# Reading a nanobody interface on an Alkalispirochaeta phosphatase domain

An arginine projects from a helix at the heart of this site, offering a positive tip for acids and a long stem for side chains to lean on. The target is a tyrosine-specific protein phosphatase domain-containing protein from Alkalispirochaeta, possibly shown as a single domain. Structures and outcomes alike were computed, and nothing was measured.

Target sequence: MRNWNNKLFMDAMPGRYSPLDRWIAEIAENQIDIVVCLASDGEIRKKSPAYAALREKKQILTDQMRLPVGDRGVVLKELPIQDFAAPAADETDQFWLLATELARRIDEGFRVFIHCAAGIGRTGLLAVAVLMMTGMGRKEALEEISRAGSGPETSEQKSLLEAGSTL

Starting nanobody: QVQLQESGGGLVQAGGSLRLSCAASGSISSALYVDWDRQAPGKQRELVATIYLRGYTGYADSVKGRFTISRDNAKNTVYLQMNSLKPEDTAVYYCNARYRDSSGRFTRYWGQGTQVTVSS

This is the structural model for those sequences.
């Protein structure tokens, strides 16, 4: 997993390019508390059947959706974004609310893993937004996430982040 | 050091309304954002609503259309108007804000919480 300050982690879809068990081990090794999925169920079934099978075992514990990974499970957050796109216009407020919530969880000492299919464009989009909600300027946040190997790939994704500077 | 003080909680019948207030000792207009959270017994704290520096707002799906967050910069106060209250809204409500401190870092400050109880 690539990361920013051992708090915000990024990679491709679990089980897509390597065995799912390696990802499960990395969750434990990096003490990940929260997994954020930006891929659709259809993408997951197509690109990582093993991950799709794991997600069938998700359940609500203590009012939170969890995957049965590690001893305590990990919190699962979902916001499907179309590949090579920004969130739909009617989902932009939920996107920024998610980024705001994740920034708060990082302040509280939680470790967050974000993935899409490749772990670059959509993953980088949300990762930059999270850093902006910690108070980092947009330009600096872009540079930090680029150093971790992710970032927005389309003009729509970049425009969403520019709009976030004026929230 | 910023201090946040919630008020306006209480007991209300289902379908009723309450307005919560969060008064700040620092300038509320300089906060990166101000959130209302809630925590019911045995549940984790959840983000309910947020108001950003420039006045944009966000709401959790469970309260969208029923709750309105607003800010009065002259009174240095953020409000949560809660309409069409349900028993499921019963919780302690906390305001919190992320401010730039004197060192230039953003620090989160929490209020003490105010109880909201919605009877059926």
């Amino acid at each position: 997993m690539r990361n920013w300050n051992n708090k915000l982690f990024m990679d491709a879809m679990p089980g897509r390019y390597s065995p799912l068990d390696r990802w499960i081990a990395e969750i434990a090794e990096n003490q990940i508390d929260i997994v954020v999925c930006l891929a659709s169920d259809g993408e997951i079934r197509k690109k990582s059947p093993a991950y799709a099978a794991l997600r069938e075992k998700k359940q609500i514990l203590t009012d939170q959706m969890r995957l049965p990974v590690g001893d305590r499970g990990v919190v699962l957050k979902e916001l499907p974004i179309q590949d090579f796109a920004a969130p739909a216009a009617d989902e932009t407020d939920q996107f920024w609310l998610l980024a705001t919530e994740l920034a708060r969880r990082i302040d509280e000492g939680f470790r967050v893993f974000i993935h899409c299919a490749a772990g670059i464009g959509r993953t980088g989009l949300l990762a930059v937004a999270v850093l902006m909600m910690t108070g980092m300027g947009r330009k600096e946040a872009l540079e930090e996430i680029s150093r971790a190997g992710s970032g927005p790939e389309t003009s729509e994704q970049k425009s969403l982040l520019e709009a976030g500077s004026t929230l | 050091q910023v201090q946040l003080q919630e008020s306006g909680g209480g007991l209300v019948q289902a379908g009723g309304s309450l307005r919560l207030s969060c008064a700040a000792s620092g300038s509320i207009s300089s906060a990166l954002y101000v959130d209302w959270d809630r925590q019911a017994p045995g549940k984790q704290r959840e983000l309910v609503a947020t108001i950003y520096l420039r006045g944009y707002t966000g709401y959790a799906d469970s309260v969208k259309g029923r709750f309105t967050i607003s800010r009065d910069n002259a009174k240095n106060t953020v409000y949560l108007q809660m309409n069409s209250l349900k028993p499921e809204d019963t919780a302690v409500y906390y305001c919190n804000a992320r401010y730039r401190d004197s060192s230039g870092r953003f620090t989160r400050y929490w209020g003490q919480g105010t109880q909201v109880t919605v009877s059926s």

Numbering is sequential along each chain, rather than by an antibody scheme. That arginine, target Arg104, initially formed salt bridges with nanobody Asp35 and Asp37. Below, residues belong to the nanobody unless assigned to the target. Each round altered the parent, meaning the best design so far.

## Round 1

The changes p.Tyr33Val and p.Asp35Asn in CDR1, with p.Tyr52Phe in CDR2, sharply diminished predicted binding and were discarded. Tyr33 had hydrogen-bonded to the target's Met133 backbone, Asp35 had paired with its Arg104, and Tyr52 had bonded to its Thr100 and Trp96 backbone. Each replacement removed a hydroxyl or charge, but no reliable complex emerged to show which mattered.

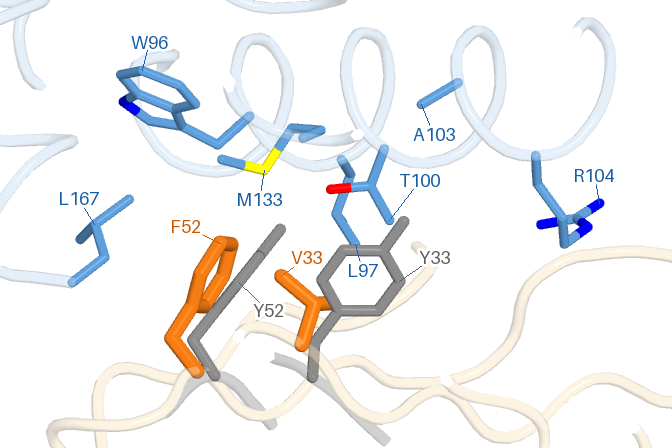
The changes p.Tyr52Phe and p.Tyr33Val near target Trp96, Thr100 and Met133, with old side chains gray, new ones orange and target residues blue. Dashes in these pictures mark polar contacts in a single prediction; the description keeps to bonds found in a majority of the models.

## Round 2

Alone, p.Tyr33Arg outperformed the parent in silico and was kept. Like tyrosine, arginine is long with a polar tip, and it still rested against target Thr100 and bonded to the target's Met133 backbone. Hydrogen bonds from Arg45 and Tyr52 disappeared elsewhere, so the contacts did not explain the gain.

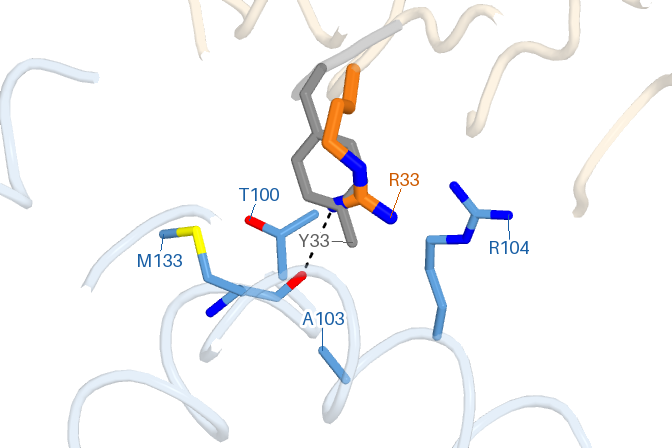
Position 33 with p.Tyr33Arg, beside target Thr100 and Met133.

## Round 3

With p.Asp35Leu, p.Tyr52Trp and p.Arg54Gln, computed binding fell steeply, and the parent stayed. The set removed an acid facing target Arg104, a hydroxyl bonded to target Thr100, and a CDR2 arginine lying along target Thr166 and Leu167. The variant could not be placed dependably, leaving the cause open.

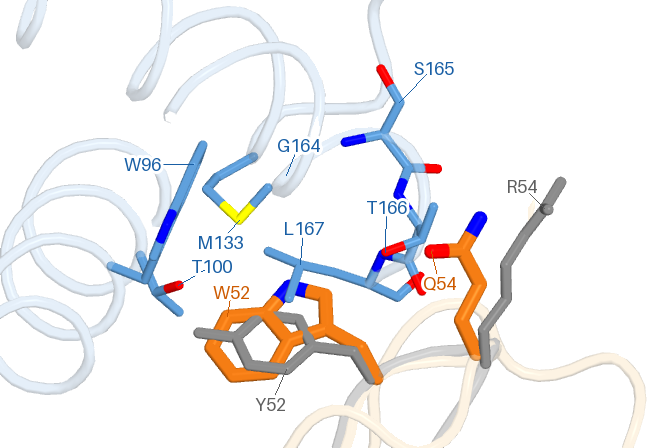
The changes p.Tyr52Trp and p.Arg54Gln, laid onto the parent's pose near target Thr100, Thr166 and Leu167.

## Round 4

Combining p.Leu53Arg in CDR2 with p.Arg98Phe and p.Arg108Tyr in CDR3 greatly increased predicted affinity, giving a new parent. Arg108 had bridged to target Asp107 but sat near the like charge of target Arg104. Tyr108 lay against both, plausibly relieving repulsion. Phe98 kept contact with target Thr134 while giving up the arginine's polar bonds, and position 53 still only grazed target Leu167. No single change could be credited.

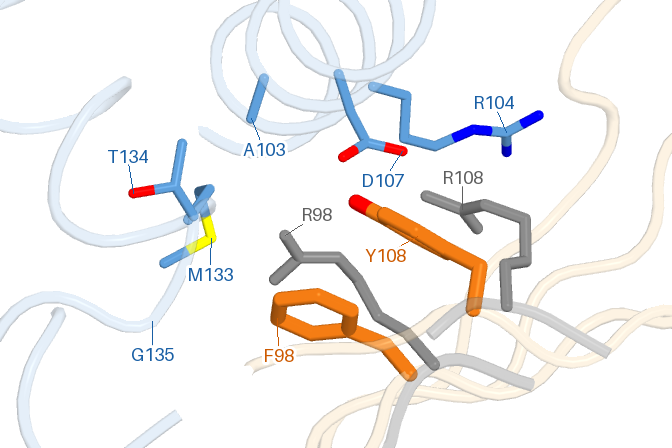
The changes p.Arg98Phe and p.Arg108Tyr near target Arg104, Asp107 and Thr134.

## Round 5

The CDR3 change p.Tyr99Ala strengthened the modelled interaction and was carried forward. Neither side chain made steady contact with the target. Framework Arg45 no longer sat near the positive target Arg104 and Arg105, though it also lost its backbone hydrogen bond to the latter. Any benefit was probably indirect.

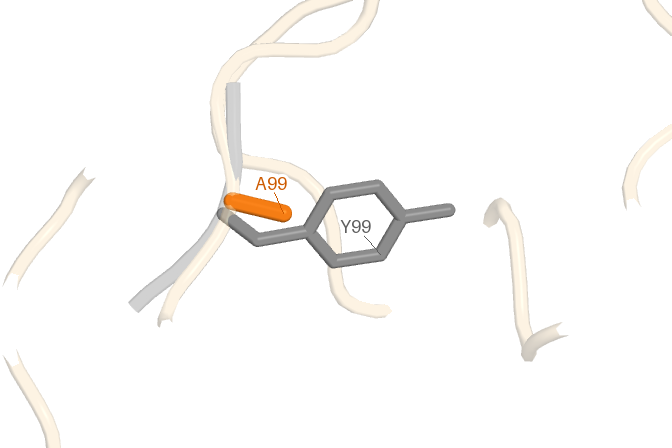
The change p.Tyr99Ala, with no target residue close enough to draw.

## Round 6

Together, p.Asp35Glu and the CDR2 changes p.Tyr56Ser and p.Tyr59Gly underperformed in silico and were dropped. Glu35 preserved the salt bridge to target Arg104, and position 59 still only brushed target Leu97. The clearest loss was at 56: tyrosine had bonded to target Asp93 and held target Leu167 through packing and a backbone hydrogen bond, whereas serine scarcely reached Leu167.

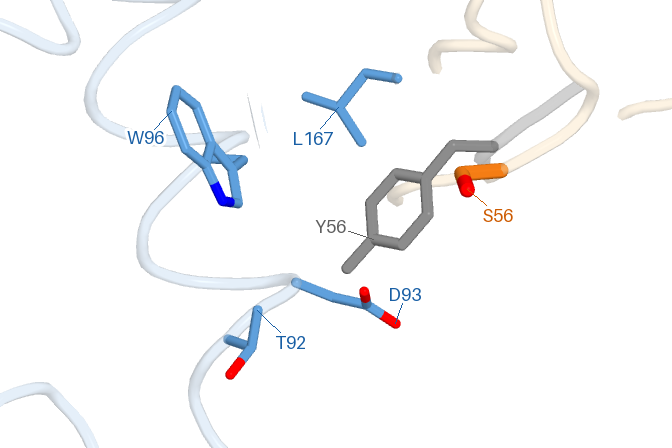
The change p.Tyr56Ser beside target Asp93, Trp96 and Leu167.

## Round 7

Predicted affinity decreased sharply with p.Leu32Tyr, p.Arg33Pro and p.Asp35Asn, all in CDR1, and none was retained. Leu32 had only skimmed the target. Proline could not supply Arg33's side-chain bond to target Met133, and asparagine lacked the charge to pair with target Arg104. Without a credible pose, these remained possible explanations.

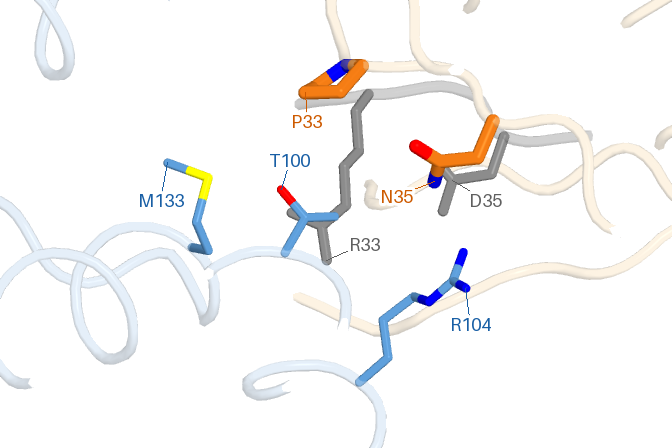
The changes p.Arg33Pro and p.Asp35Asn near target Thr100, Arg104 and Met133.

## Round 8

The set p.Arg33Met, p.Tyr56Pro and p.Tyr108Phe made the modelled interaction much weaker and was rejected. No trustworthy arrangement was found. Methionine lacked the donor for target Met133's backbone, and proline lacked the ring and hydroxyl that had met target Leu167 and Asp93. Phenylalanine preserved the ring that had faced target Arg104, but was not tested alone.

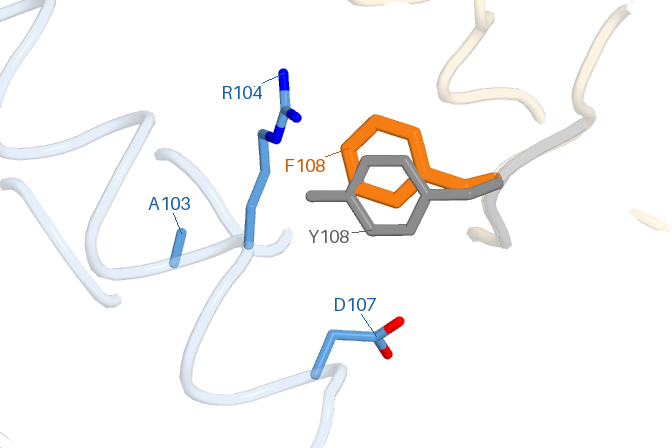
The change p.Tyr108Phe, laid onto the parent's pose near target Arg104 and Asp107.

## Round 9

By itself, p.Asp35Trp drove computed binding far down, so Asp35 stayed. A small acid paired with target Arg104 became a bulky, uncharged ring system, and the complex could no longer be modelled with confidence. Crowding, loss of charge, or both could have been responsible.

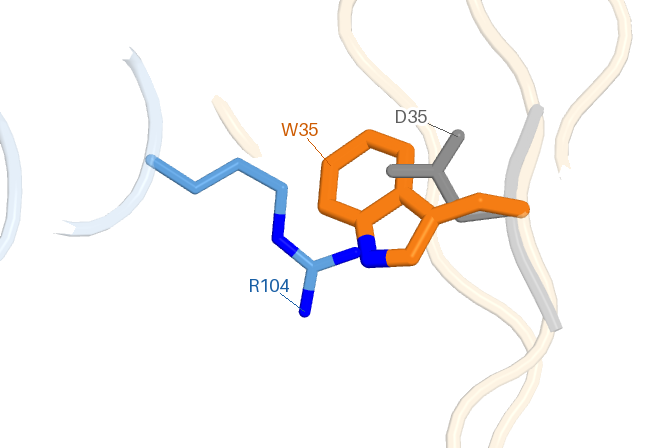
The change p.Asp35Trp, laid onto the parent's pose beside target Arg104.

## Round 10

In CDR2, p.Gly58Val left predicted affinity essentially unchanged and was not adopted. Glycine had just brushed target Leu97, while valine nestled against it and target Asp93. Framework Asp61 also gained a hydrogen bond to target Gln94. Extra contact did not translate into a better design.

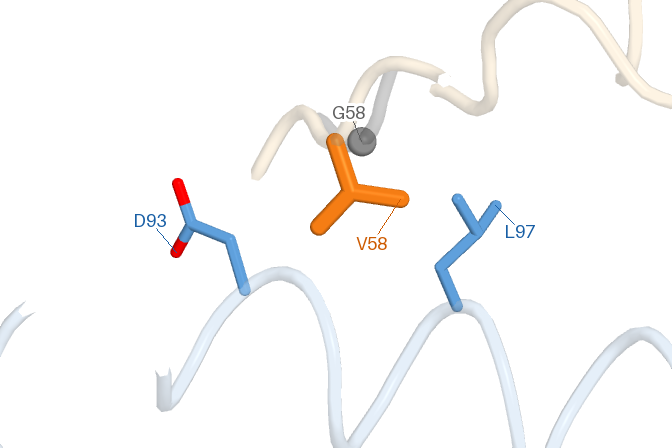
The change p.Gly58Val beside target Asp93 and Leu97.

## Round 11

The combination p.Asp35Ser, p.Arg53Gln and p.Phe98Arg was predicted to boost binding and became the parent. Restored Arg98 regained its salt bridge to target Asp107 and its bond to the target's Thr134 backbone. Gln53 remained peripheral. Ser35 gave up the salt bridge to target Arg104, against which framework Trp110 now rested. Credit could not be divided, but the acid at 35 was dispensable here, suggesting that tryptophan's problem had been bulk.

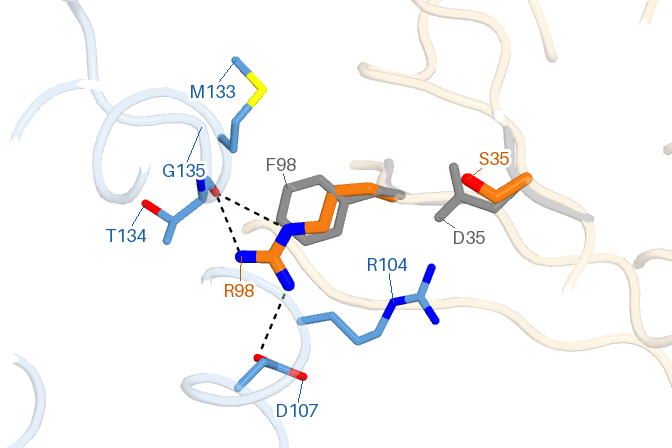
The changes p.Phe98Arg and p.Asp35Ser near target Arg104, Asp107 and Thr134.

## Round 12

With p.Tyr56Leu and the CDR3 changes p.Asn96Gly and p.Tyr108Val, the design badly underperformed in silico and was set aside. Leu56 still touched target Leu167 but lost the hydrogen bonds to it and target Asp93. Gly96 lost asparagine's bond to target Arg104, and Val108 no longer covered that arginine. Smaller side chains had thinned the interface in separate places.

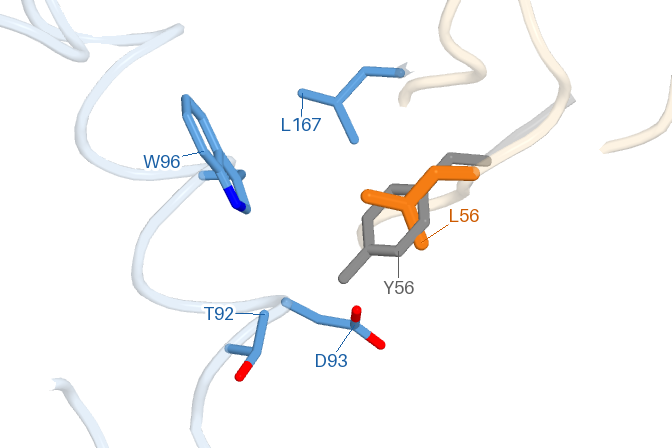
The change p.Tyr56Leu near target Asp93, Trp96 and Leu167.

## Round 13

The single change p.Gly58Lys greatly diminished predicted binding and was discarded. Glycine had sat at the edge of target Leu97, and lysine yielded no dependable pose. Since valine had been tolerated, length or positive charge seemed the likely problem.

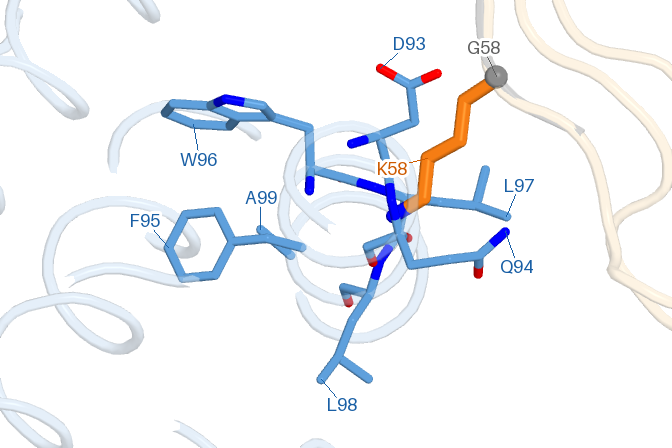
The change p.Gly58Lys, laid onto the parent's pose near target Asp93 and Leu97.

## Round 14

Computed binding held roughly level with p.Tyr52Trp, p.Tyr56Phe and p.Tyr59Glu, so the parent remained. Trp52 lost tyrosine's hydrogen bonds but lay against target Trp96, Leu97, Met133 and Leu167. Phe56 lost the bond to target Asp93 while adding contact with target Thr92 and Trp96. Glu59 kept the backbone bond to target Gln94. Broader packing, perhaps helped by new framework salt bridges, apparently offset the missing hydroxyls.

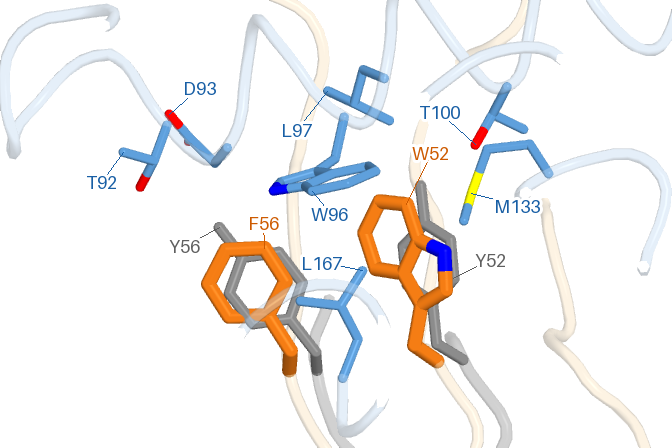
The changes p.Tyr52Trp and p.Tyr56Phe near target Trp96, Leu97, Met133 and Leu167.

## Round 15

The modelled interaction weakened greatly under p.Tyr52Asn, p.Tyr59Gln and the CDR3 change p.Phe106Leu, and all were dropped. Asn52 left target Trp96, Thr100 and Met133 for target Gly164 and Thr166. Gln59 bonded to target Asp93 instead of Gln94, and Leu106 only skimmed target Gly135, where phenylalanine had rested. The interface appeared to have shifted without these rings.

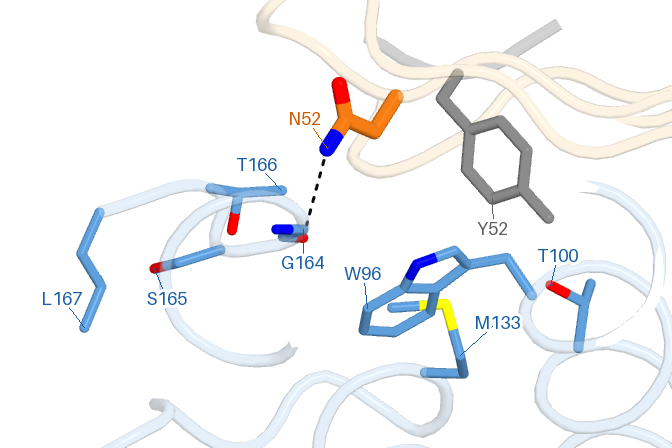
The change p.Tyr52Asn among target Trp96, Thr100, Gly164 and Thr166.

## Round 16

Predicted affinity hardly moved with p.Phe106Tyr, which was not kept. Either ring lay against target Gly135, and the added hydroxyl found no partner on the target. Elsewhere, Arg45 gained a salt bridge to target Glu108 but also approached the like charge of target Arg104.

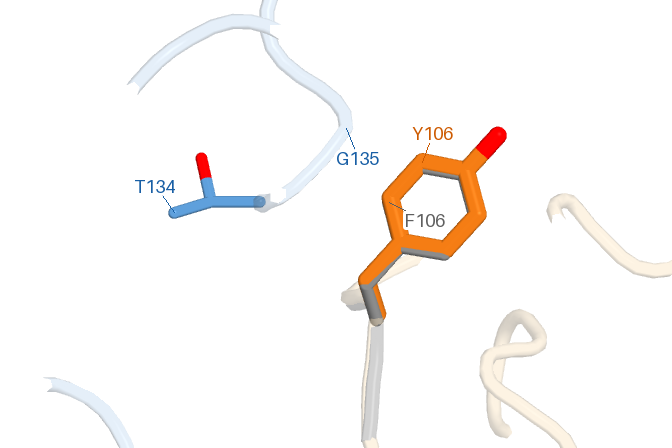
The change p.Phe106Tyr beside target Thr134 and Gly135.

## What the predictions favored

The best design came from round 11. It carried p.Tyr33Arg, p.Asp35Ser, p.Leu53Gln, p.Tyr99Ala and p.Arg108Tyr, and far outperformed the start in silico, with a confidently modelled interface.

Final nanobody: QVQLQESGGGLVQAGGSLRLSCAASGSISSALRVSWDRQAPGKQRELVATIYQRGYTGYADSVKGRFTISRDNAKNTVYLQMNSLKPEDTAVYYCNARARDSSGRFTYYWGQGTQVTVSS

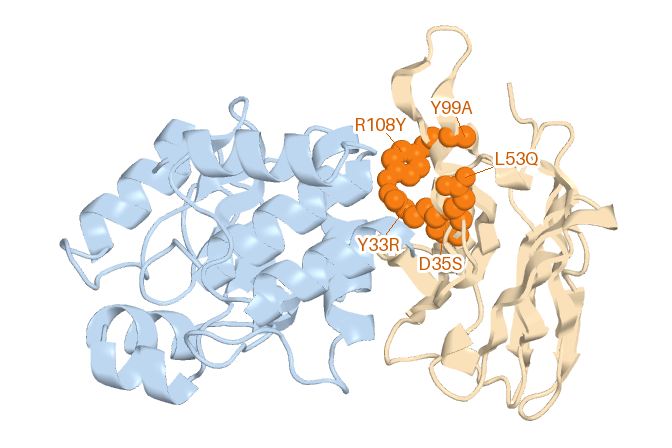
The whole final complex, with the target pale blue, the nanobody pale orange and side chains that differ from the start as orange spheres.

The predictions favored surrounding target Arg104 with an acid at 37, a polar Asn96, and rings at 108 and 110. They favored arginine at 33, bonded to the target's Met133 backbone, and the best design used another at 98 for target Asp107 and Thr134. Aromatics suited 52 and 56, along target Trp96 and Leu167, where the hydroxyls could be traded for packing. Either phenylalanine or tyrosine suited 106, over target Gly135, and alanine was preferred to tyrosine at 99.

The clearest things to avoid were tryptophan at 35 and lysine at 58. Designs that lost the ring at 52 or 56, or the hydrogen-bond donor at 33, also fared poorly in the predictions, though always alongside other changes.